# Mutations in a nanobody designed against acyl carrier protein

The target was acyl carrier protein from Eubacteriales.

Target sequence: MANGNERLSYKDIEDKFKELMVEYAIVTVPPEEINMDEKIENTFVNSILFIKIVVALETEFQFEFEDEDLNADSYTTLHDIVRYVENKIKSKGTL

Starting nanobody, numbered sequentially along the chain: QVQLQESGGGLVQPGGSLRLSCAASGTSLGLLFVGWYRQAPGKERELVASILDNDDIIYAESVEGRFTISRDNVKNTLYLQMNSLKPEDTAMYYCRDWLARSWGQGTQVTVSS

Here is the predicted structure of the unmutated complex.
Amino acid sequence: MANGNERLSYKDIEDKFKELMVEYAIVTVPPEEINMDEKIENTFVNSILFIKIVVALETEFQFEFEDEDLNADSYTTLHDIVRYVENKIKSKGTL
Amino acid sequence: QVQLQESGGGLVQPGGSLRLSCAASGTSLGLLFVGWYRQAPGKERELVASILDNDDIIYAESVEGRFTISRDNVKNTLYLQMNSLKPEDTAMYYCRDWLARSWGQGTQVTVSS
């Protein structure tokens, strides 16, 4: 099991994602004020910010983004990033 | 374009130390988002440690307190100091540059009596 407990829910991942966004200064609001329906380009205005959250997520959840998914253009909203992480964690358990 | 070359692996006794190096060539931006992964036989590759552009460092729980990641942007080299090595640290160790989408070829670390 990549992160020790395969019972992680979408909400568990979303909560950690929000904490990381604040921890690495990607946003300046508290986690509970982050709008997950926000369009990617409004939060990730450059690739440096996006790669920062990618590294944090890979480290926290012990998975790898595919190289073709290392760009913000692959995602529409912040929910899409969390959904990607959830899918990668699940597929590591079955692959 | 960016090429990464690991070195410094080897055979070491439990409790021993090793220092891995990852030399980067072909980079015009330096080492901004870089890290070390490892893969033991029959296991999935796992992230060991990473350094972000602001020098924040993240360690996997299994190595925290024993391993130290660092970089030298004058020499374009990433390092991993590994202390208090255990048999479960035995793996092929890879460096990665996220921004360049580059991986090294790996250097083997074997911890065995």
């Amino acid at each position: 099991m990549a992160n020790g407990n395969e019972r992680l829910s979408y909400k568990d991942i979303e909560d950690k994602f929000k904490e990381l966004m604040v921890e690495y200064a990607i946003v300046t609001v508290p986690p509970e004020e982050i709008n997950m329906d926000e369009k990617i380009e409004n939060t990730f205005v450059n690739s440096i910010l996006f790669i920062k959250i990618v590294v944090a997520l890979e480290t926290e959840f012990q998975f790898e983004f595919e190289d073709e998914d290392l760009n913000a253009d692959s995602y529409t909203t912040l929910h899409d990033i969390v959904r990607y992480v959830e899918n990668k964690i699940k597929s590591k358990g079955t692959l | 374009q960016v090429q990464l070359q690991e070195s410094g692996g080897g055979l070491v006794q439990p409790g021993g130390s090793l220092r891995l190096s990852c030399a980067a060539s072909g980079t015009s931006l330096g080492l901004l988002f870089v890290g070390w992964y490892r893969q033991a036989p029959g296991k999935e590759r796992e992230l060991v440690a990473s350094i972000l552009d602001n020098d924040d460092i993240i360690y996997a729980e299994s190595v925290e307190g024993r391993f130290t990641i660092s970089r030298d942007n004058v020499k374009n080299t990433l390092y991993l100091q590994m202390n208090s090595l255990k048999p479960e640290d035995t793996a092929m160790y890879y460096c990665r540059d996220w921004l360049a989408r580059s991986w090294g070829q790996g250097t083997q670390v074997t911890v065995s009596s």

Every structure and binding outcome described here was predicted by computation, and none was measured.

## Ser50Gly + Arg96Ser

In the starting design, the initial baseline, Ser50 of the binder's CDR2 hydrogen-bonded to target Thr59, and Arg96 of CDR3 formed salt bridges with target Glu58 and Asp67. The mutant ranked far lower and could not be placed reliably on the target. Loss of these polar contacts was a plausible cause, but neither mutation was tested alone.

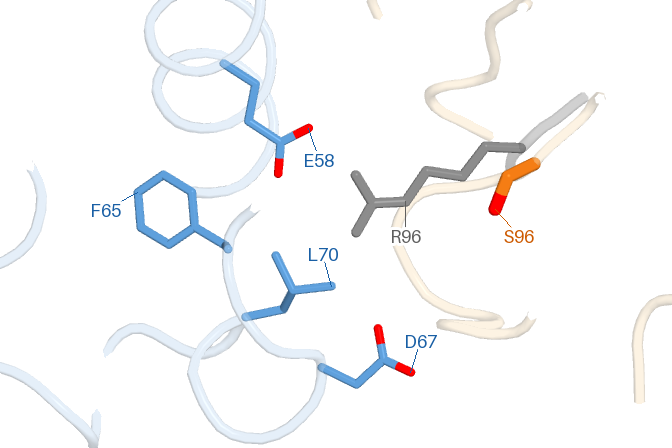
Arg96Ser laid onto the earlier pose near target Glu58, Asp67 and Leu70, with the old side chain gray, the new one orange and target residues blue. Each close-up shows one of several predicted models, with close polar atoms joined by dashes; only those that persist from model to model count as bonds in the text.

## Phe33Arg + Asp53Ser

Binder Phe33 in CDR1 lay against target Ile48, Ile51, Lys52 and Val55, while Asp53 in CDR2 paired with target Lys52. Predicted binding was sharply reduced, and the baseline was kept. No well-defined complex emerged. Placing a positive charge on a largely hydrophobic patch, removing the lysine's acidic partner, or both could have been responsible.

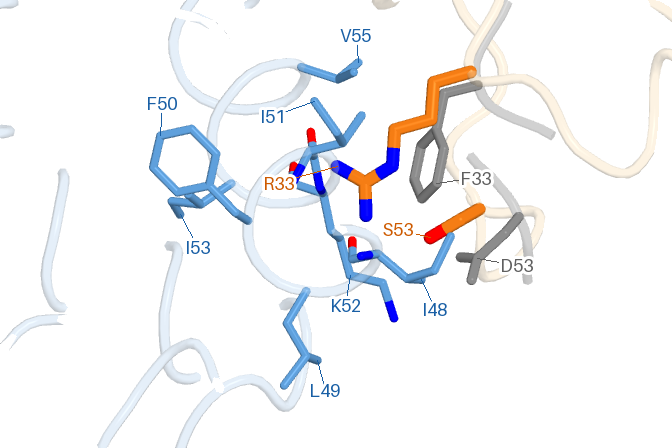
Phe33Arg + Asp53Ser laid onto the earlier pose, with target Ile48, Ile51, Lys52 and Val55.

## Asp56Trp

Asp56 in the binder's CDR2 only grazed target Tyr24. The mutant ranked about level with the baseline and was not adopted. Tryptophan packed against target Glu23 and Tyr24, while binder Arg96 lost its salt bridge to target Glu58, so gains and losses may have balanced.

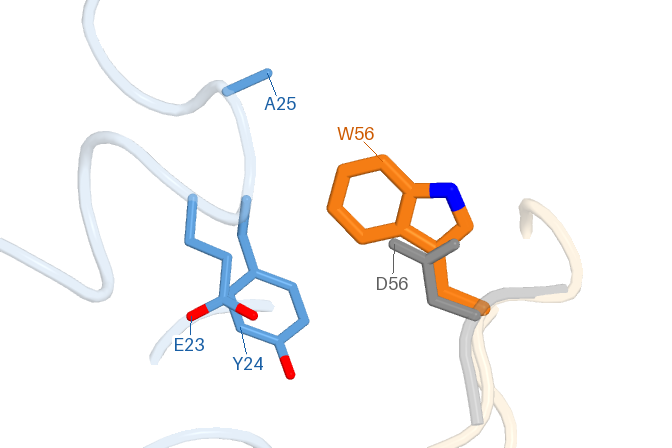
Asp56Trp beside target Glu23, Tyr24 and Ala25.

## Phe33Ile

Binder Phe33, which covered target Ile48, Ile51, Lys52 and Val55, was exchanged for a smaller, branched hydrophobic residue. This mutant outperformed the starting design in silico and became the baseline.

Ile33 kept contact with target Ile48 and Ile51, and binder Asp53 now also met Ile48. Binder Leu47 lost its backbone hydrogen bond to target Gln62, and binder Arg96 its salt bridge to target Glu58. The compact side chain may have fitted the helical surface more comfortably, although the contacts alone did not explain the gain.

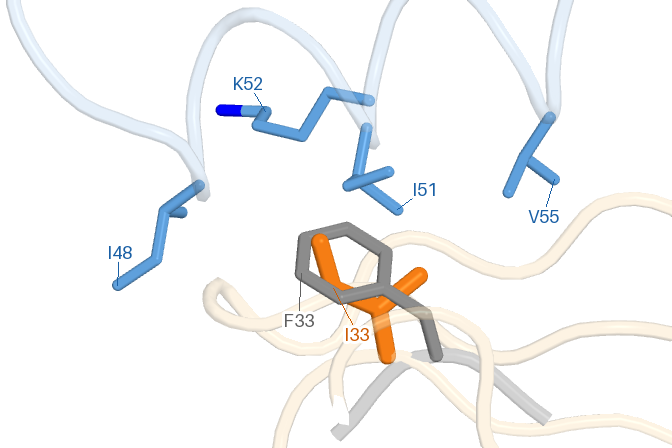
Phe33Ile with target Ile48, Ile51, Lys52 and Val55.

## Arg101Gln

Binder Arg101 in CDR3 rested on target Asp67 and Leu70, hydrogen-bonding to the Leu70 backbone and to target Asn71. With glutamine, predicted binding was reduced, so arginine stayed. Only the packing against Leu70 survived, suggesting that the shorter, neutral side chain could not reach the same hydrogen-bond partners.

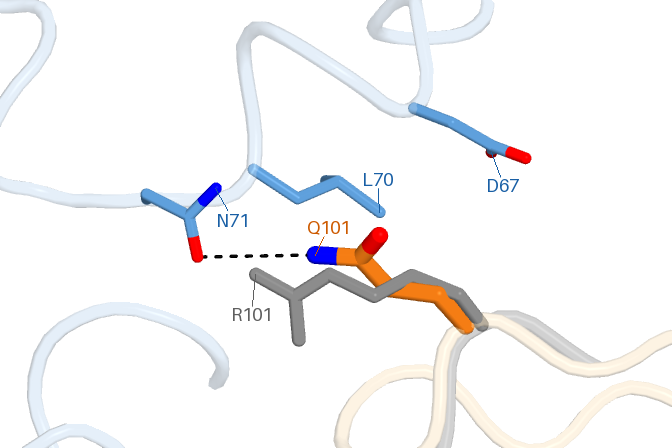
Arg101Gln near target Asp67, Leu70 and Asn71.

## Leu99Trp

Leu99 in the binder's CDR3 contacted target Ile51. The tryptophan mutant underperformed in silico and was set aside. Trp99 reached target Leu70 as well as Ile51, and new contacts formed elsewhere with target Gln62 and Lys52. However, binder Ile33 came away from target Ile48 and Ile51, and binder Tyr37 lost its hydrogen bond to target Glu58. The bulky ring probably shifted the binder at the expense of more useful interactions.

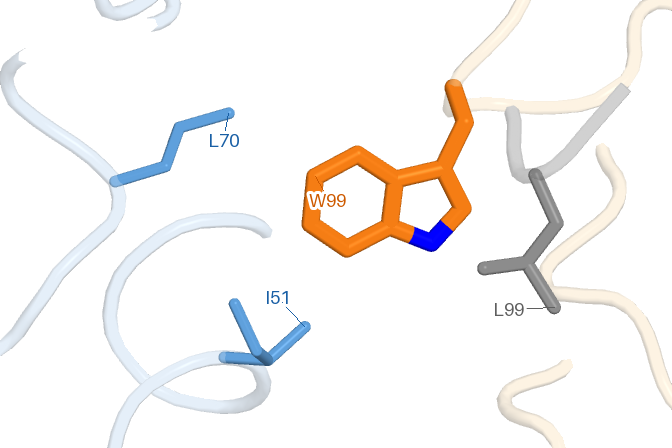
Leu99Trp with target Ile51 and Leu70, the old binder laid onto the new pose.

## Leu99Phe

The same binder leucine, lying against target Ile51, was changed to phenylalanine. The mutant ranked lower, leaving the baseline in place. The ring met target Ile48 instead of Ile51, and binder Arg96 regained its salt bridge to target Glu58. Together with the tryptophan result, this suggested that aromatic rings fitted position 99 less well than leucine.

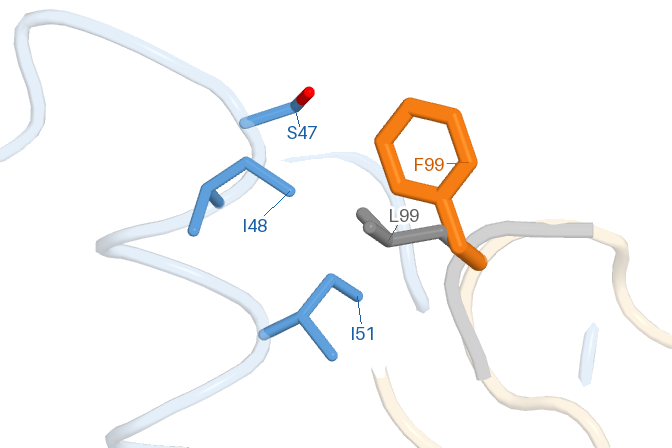
Leu99Phe beside target Ser47, Ile48 and Ile51.

## Ile33Tyr + Tyr59Ser

Binder Ile33 sat against target Ile48 and Ile51, whereas Tyr59 in CDR2 made only marginal contact with target Thr59. The pair underperformed by a wide margin in silico and was dropped. No dependable binding geometry was found. Tyrosine may have pushed a hydroxyl into the hydrophobic patch, or losing Tyr59 may have disturbed CDR2; the effects could not be separated.

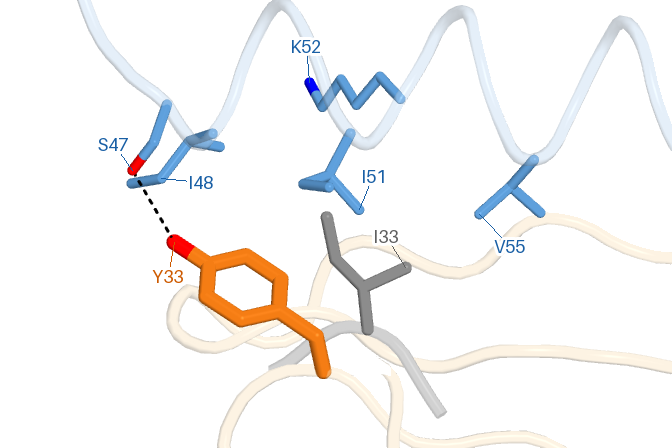
Ile33Tyr with target Ile48, Ile51, Lys52 and Val55.

## Ile58Leu

Ile58 in the binder's CDR2 packed against target Tyr24 and Thr59. Leucine improved predicted binding and joined Phe33Ile in the baseline. Leu58 preserved those contacts and reached target Ala56, while binder Trp98 gained contact with target Leu70. Because the two side chains are isomers, the benefit probably came from shape, with the branch lying farther from the backbone.

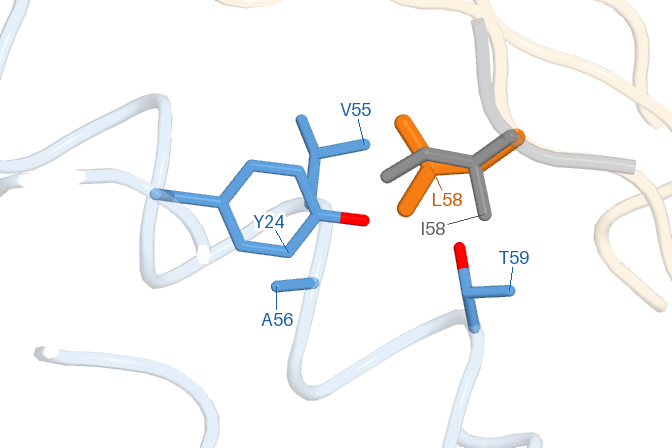
Ile58Leu among target Tyr24, Val55, Ala56 and Thr59.

## Leu99Ile

Binder Leu99, still touching target Ile51, was replaced by its isomer. Predicted binding was essentially unchanged, and leucine was retained. Ile99 also contacted Ile51, although binder Ile33 lost touch with target Ile48. The position appeared to accept either aliphatic residue of this size.

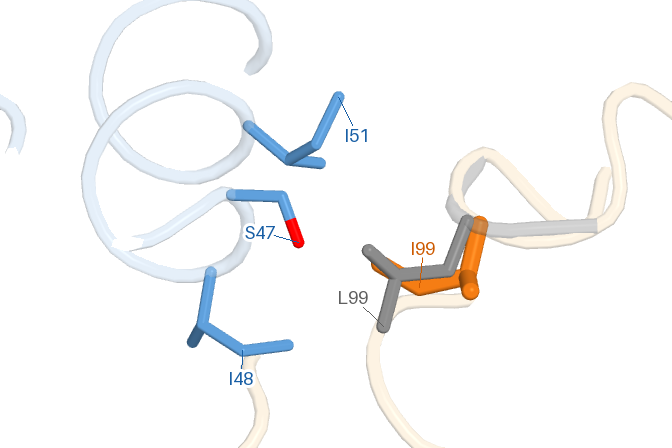
Leu99Ile near target Ser47, Ile48 and Ile51.

## Asp56Met

Binder Asp56, at the edge of target Tyr24, was changed to a flexible hydrophobic residue. The mutant ranked below the baseline and was not kept. Met56 packed against Tyr24, but binder Ile33 lost contact with target Ile48. That loss had also accompanied the neutral Leu99Ile mutation, so it was an incomplete explanation.

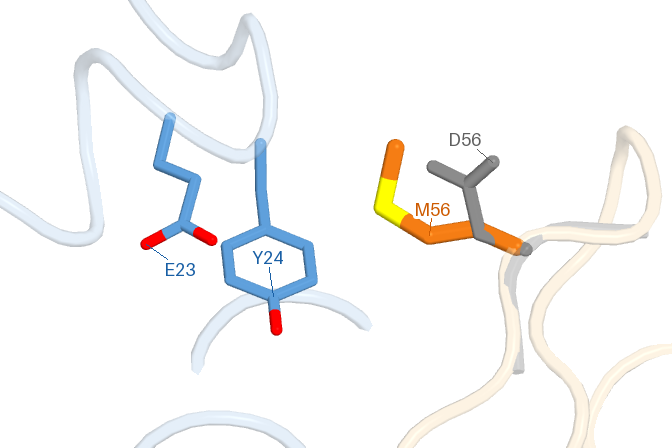
Asp56Met beside target Glu23 and Tyr24.

## Ile33Lys

Lysine replaced binder Ile33, which rested on target Ile48 and Ile51. Predicted binding was greatly reduced, and isoleucine remained. The mutant had no reliable docked arrangement, probably because burying a charge against these isoleucines, close to the positive target Lys52, was costly. This single mutation also made arginine a plausible contributor to the Phe33Arg + Asp53Ser result.

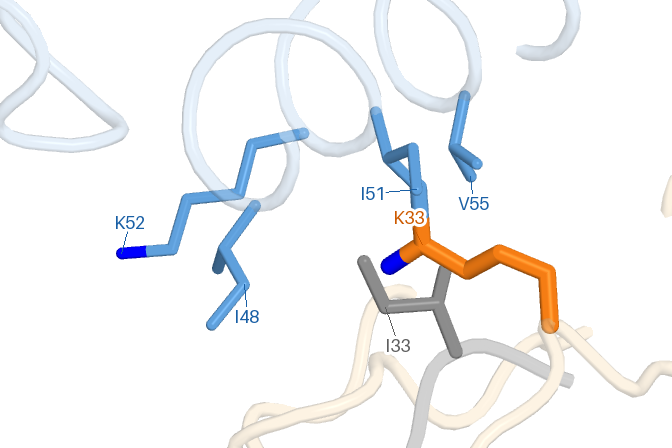
Ile33Lys with target Ile48, Ile51, Lys52 and Val55.

## Asn54Asp + Ile57Thr

In the binder's CDR2, Asn54 brushed target Lys52, and Ile57 had no persistent contact with the target. The mutant ranked higher, and both mutations entered the baseline. Asp54 formed a salt bridge with Lys52, Thr57 made no consistent contact, and binder Leu52 ceased to pack against the lysine. The added charge pair was a plausible source of the gain, but neither mutation's contribution was isolated.

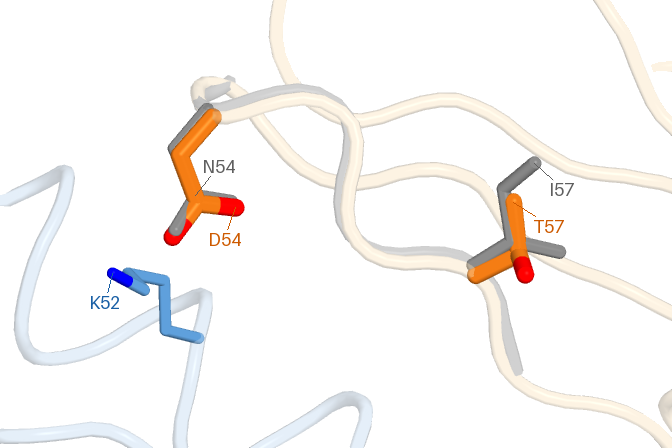
Asn54Asp + Ile57Thr shown with target Lys52.

## Leu52Arg

Binder Leu52 in CDR2 lay against target Tyr24 and Val55. The arginine mutant underperformed heavily in silico and was discarded. Arg52 kept Tyr24 but contacted target Lys52 in place of Val55, and binder Asp53 left target Ile48. New contacts from binder Leu58, Arg96 and Arg101 did not compensate. Charge repulsion with the lysine and poorer hydrophobic packing were likely causes.

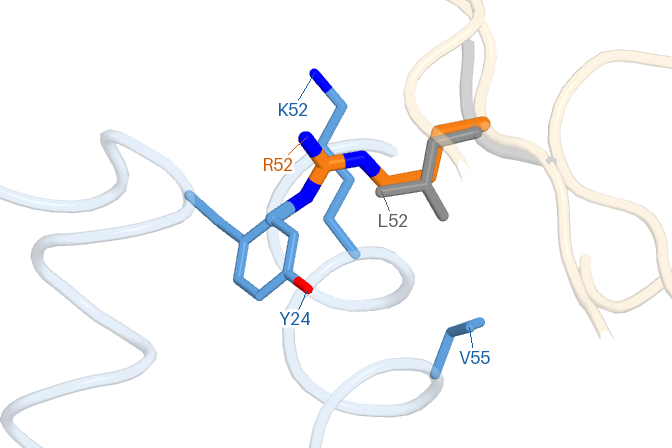
Leu52Arg near target Tyr24, Lys52 and Val55.

## Asp54Tyr + Leu58Met

Binder Asp54 formed a salt bridge with target Lys52, and binder Leu58 contacted target Tyr24, Ala56 and Thr59. The mutant ranked far below the baseline, which was kept.

Tyr54 made no lasting target contact, whereas Met58 retained leucine's partners. Packing shifted elsewhere, with gains at binder Ile33, Leu52 and Asp56 and losses at binder Asp53, Leu99 and Trp103. Losing the salt bridge may have mattered, although an effect of methionine could not be excluded.

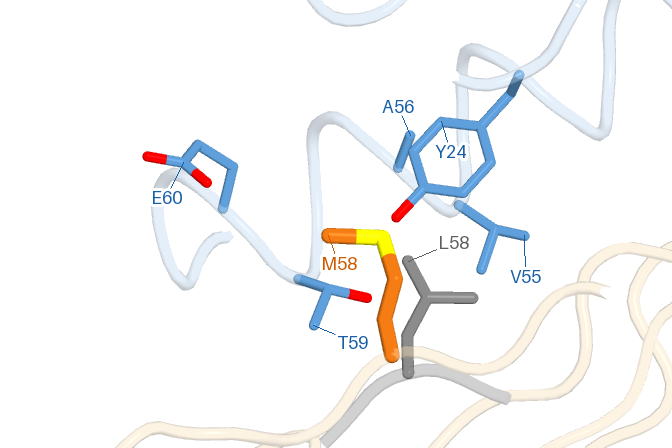
Leu58Met with target Tyr24, Val55, Ala56 and Thr59.

## Asp56Phe

Phenylalanine replaced binder Asp56, which still only skimmed target Tyr24. Predicted binding was strongly reduced, and aspartate was retained. Phe56 packed against Tyr24 and binder Arg96 recovered its salt bridge to target Glu58, but binder Leu58 and Leu99 lost target Ala56 and Ser47, respectively. Engaging Tyr24 from this position may have disturbed the fit elsewhere, though the contacts did not explain why the larger tryptophan had been tolerated in the starting design.

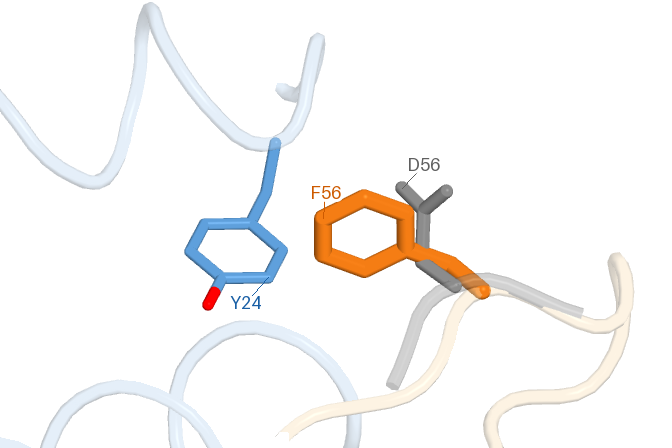
Asp56Phe beside target Tyr24.

## Phe33Ile + Asn54Asp + Ile57Thr + Ile58Leu

The best design carried these four mutations. It ranked far higher than the starting nanobody, and its interface was predicted with confidence.

Final sequence: QVQLQESGGGLVQPGGSLRLSCAASGTSLGLLIVGWYRQAPGKERELVASILDDDDTLYAESVEGRFTISRDNVKNTLYLQMNSLKPEDTAMYYCRDWLARSWGQGTQVTVSS

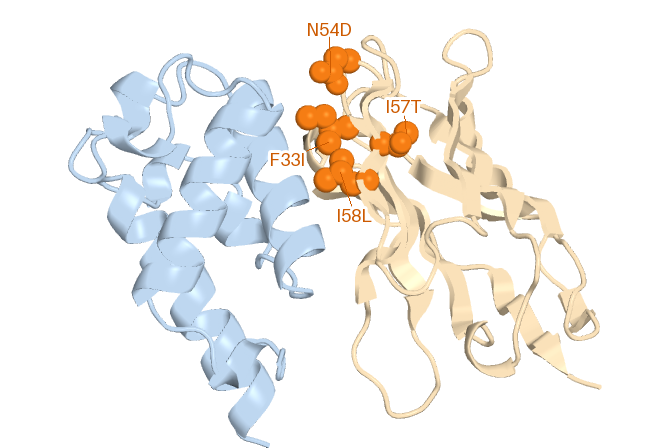
The final complex, with the target pale blue, the binder pale orange and side chains that differ from the start as orange spheres.

The predictions favored medium-sized aliphatic side chains against the target's hydrophobic helical surface. Binder Ile33 and Leu99 covered target Ile48 and Ile51, with isoleucine about as suitable at position 99. Binder Leu52 and Leu58 together covered target Tyr24, Val55, Ala56 and Thr59.

Around this patch, they favored complementary polar groups: acidic binder residues at 53 and 54 facing target Lys52, and arginine at 101 reaching target Asn71 and the Leu70 backbone. Binder Arg96 paired with target Asp67. Binder Trp98 covered target Ile51, Val55 and Leu70 and hydrogen-bonded to Glu58, while framework residues Tyr37, Arg45, Leu47 and Trp103 engaged target Glu58, Thr59 and Glu64. Alternatives to Trp98 and these framework residues were not tested.

The predictions disfavored positive charge at binder positions 33 and 52, aromatic rings at 99 and glutamine at 101. Hydrophobic replacements for binder Asp56 added contact with the target but were at best neutral for predicted binding.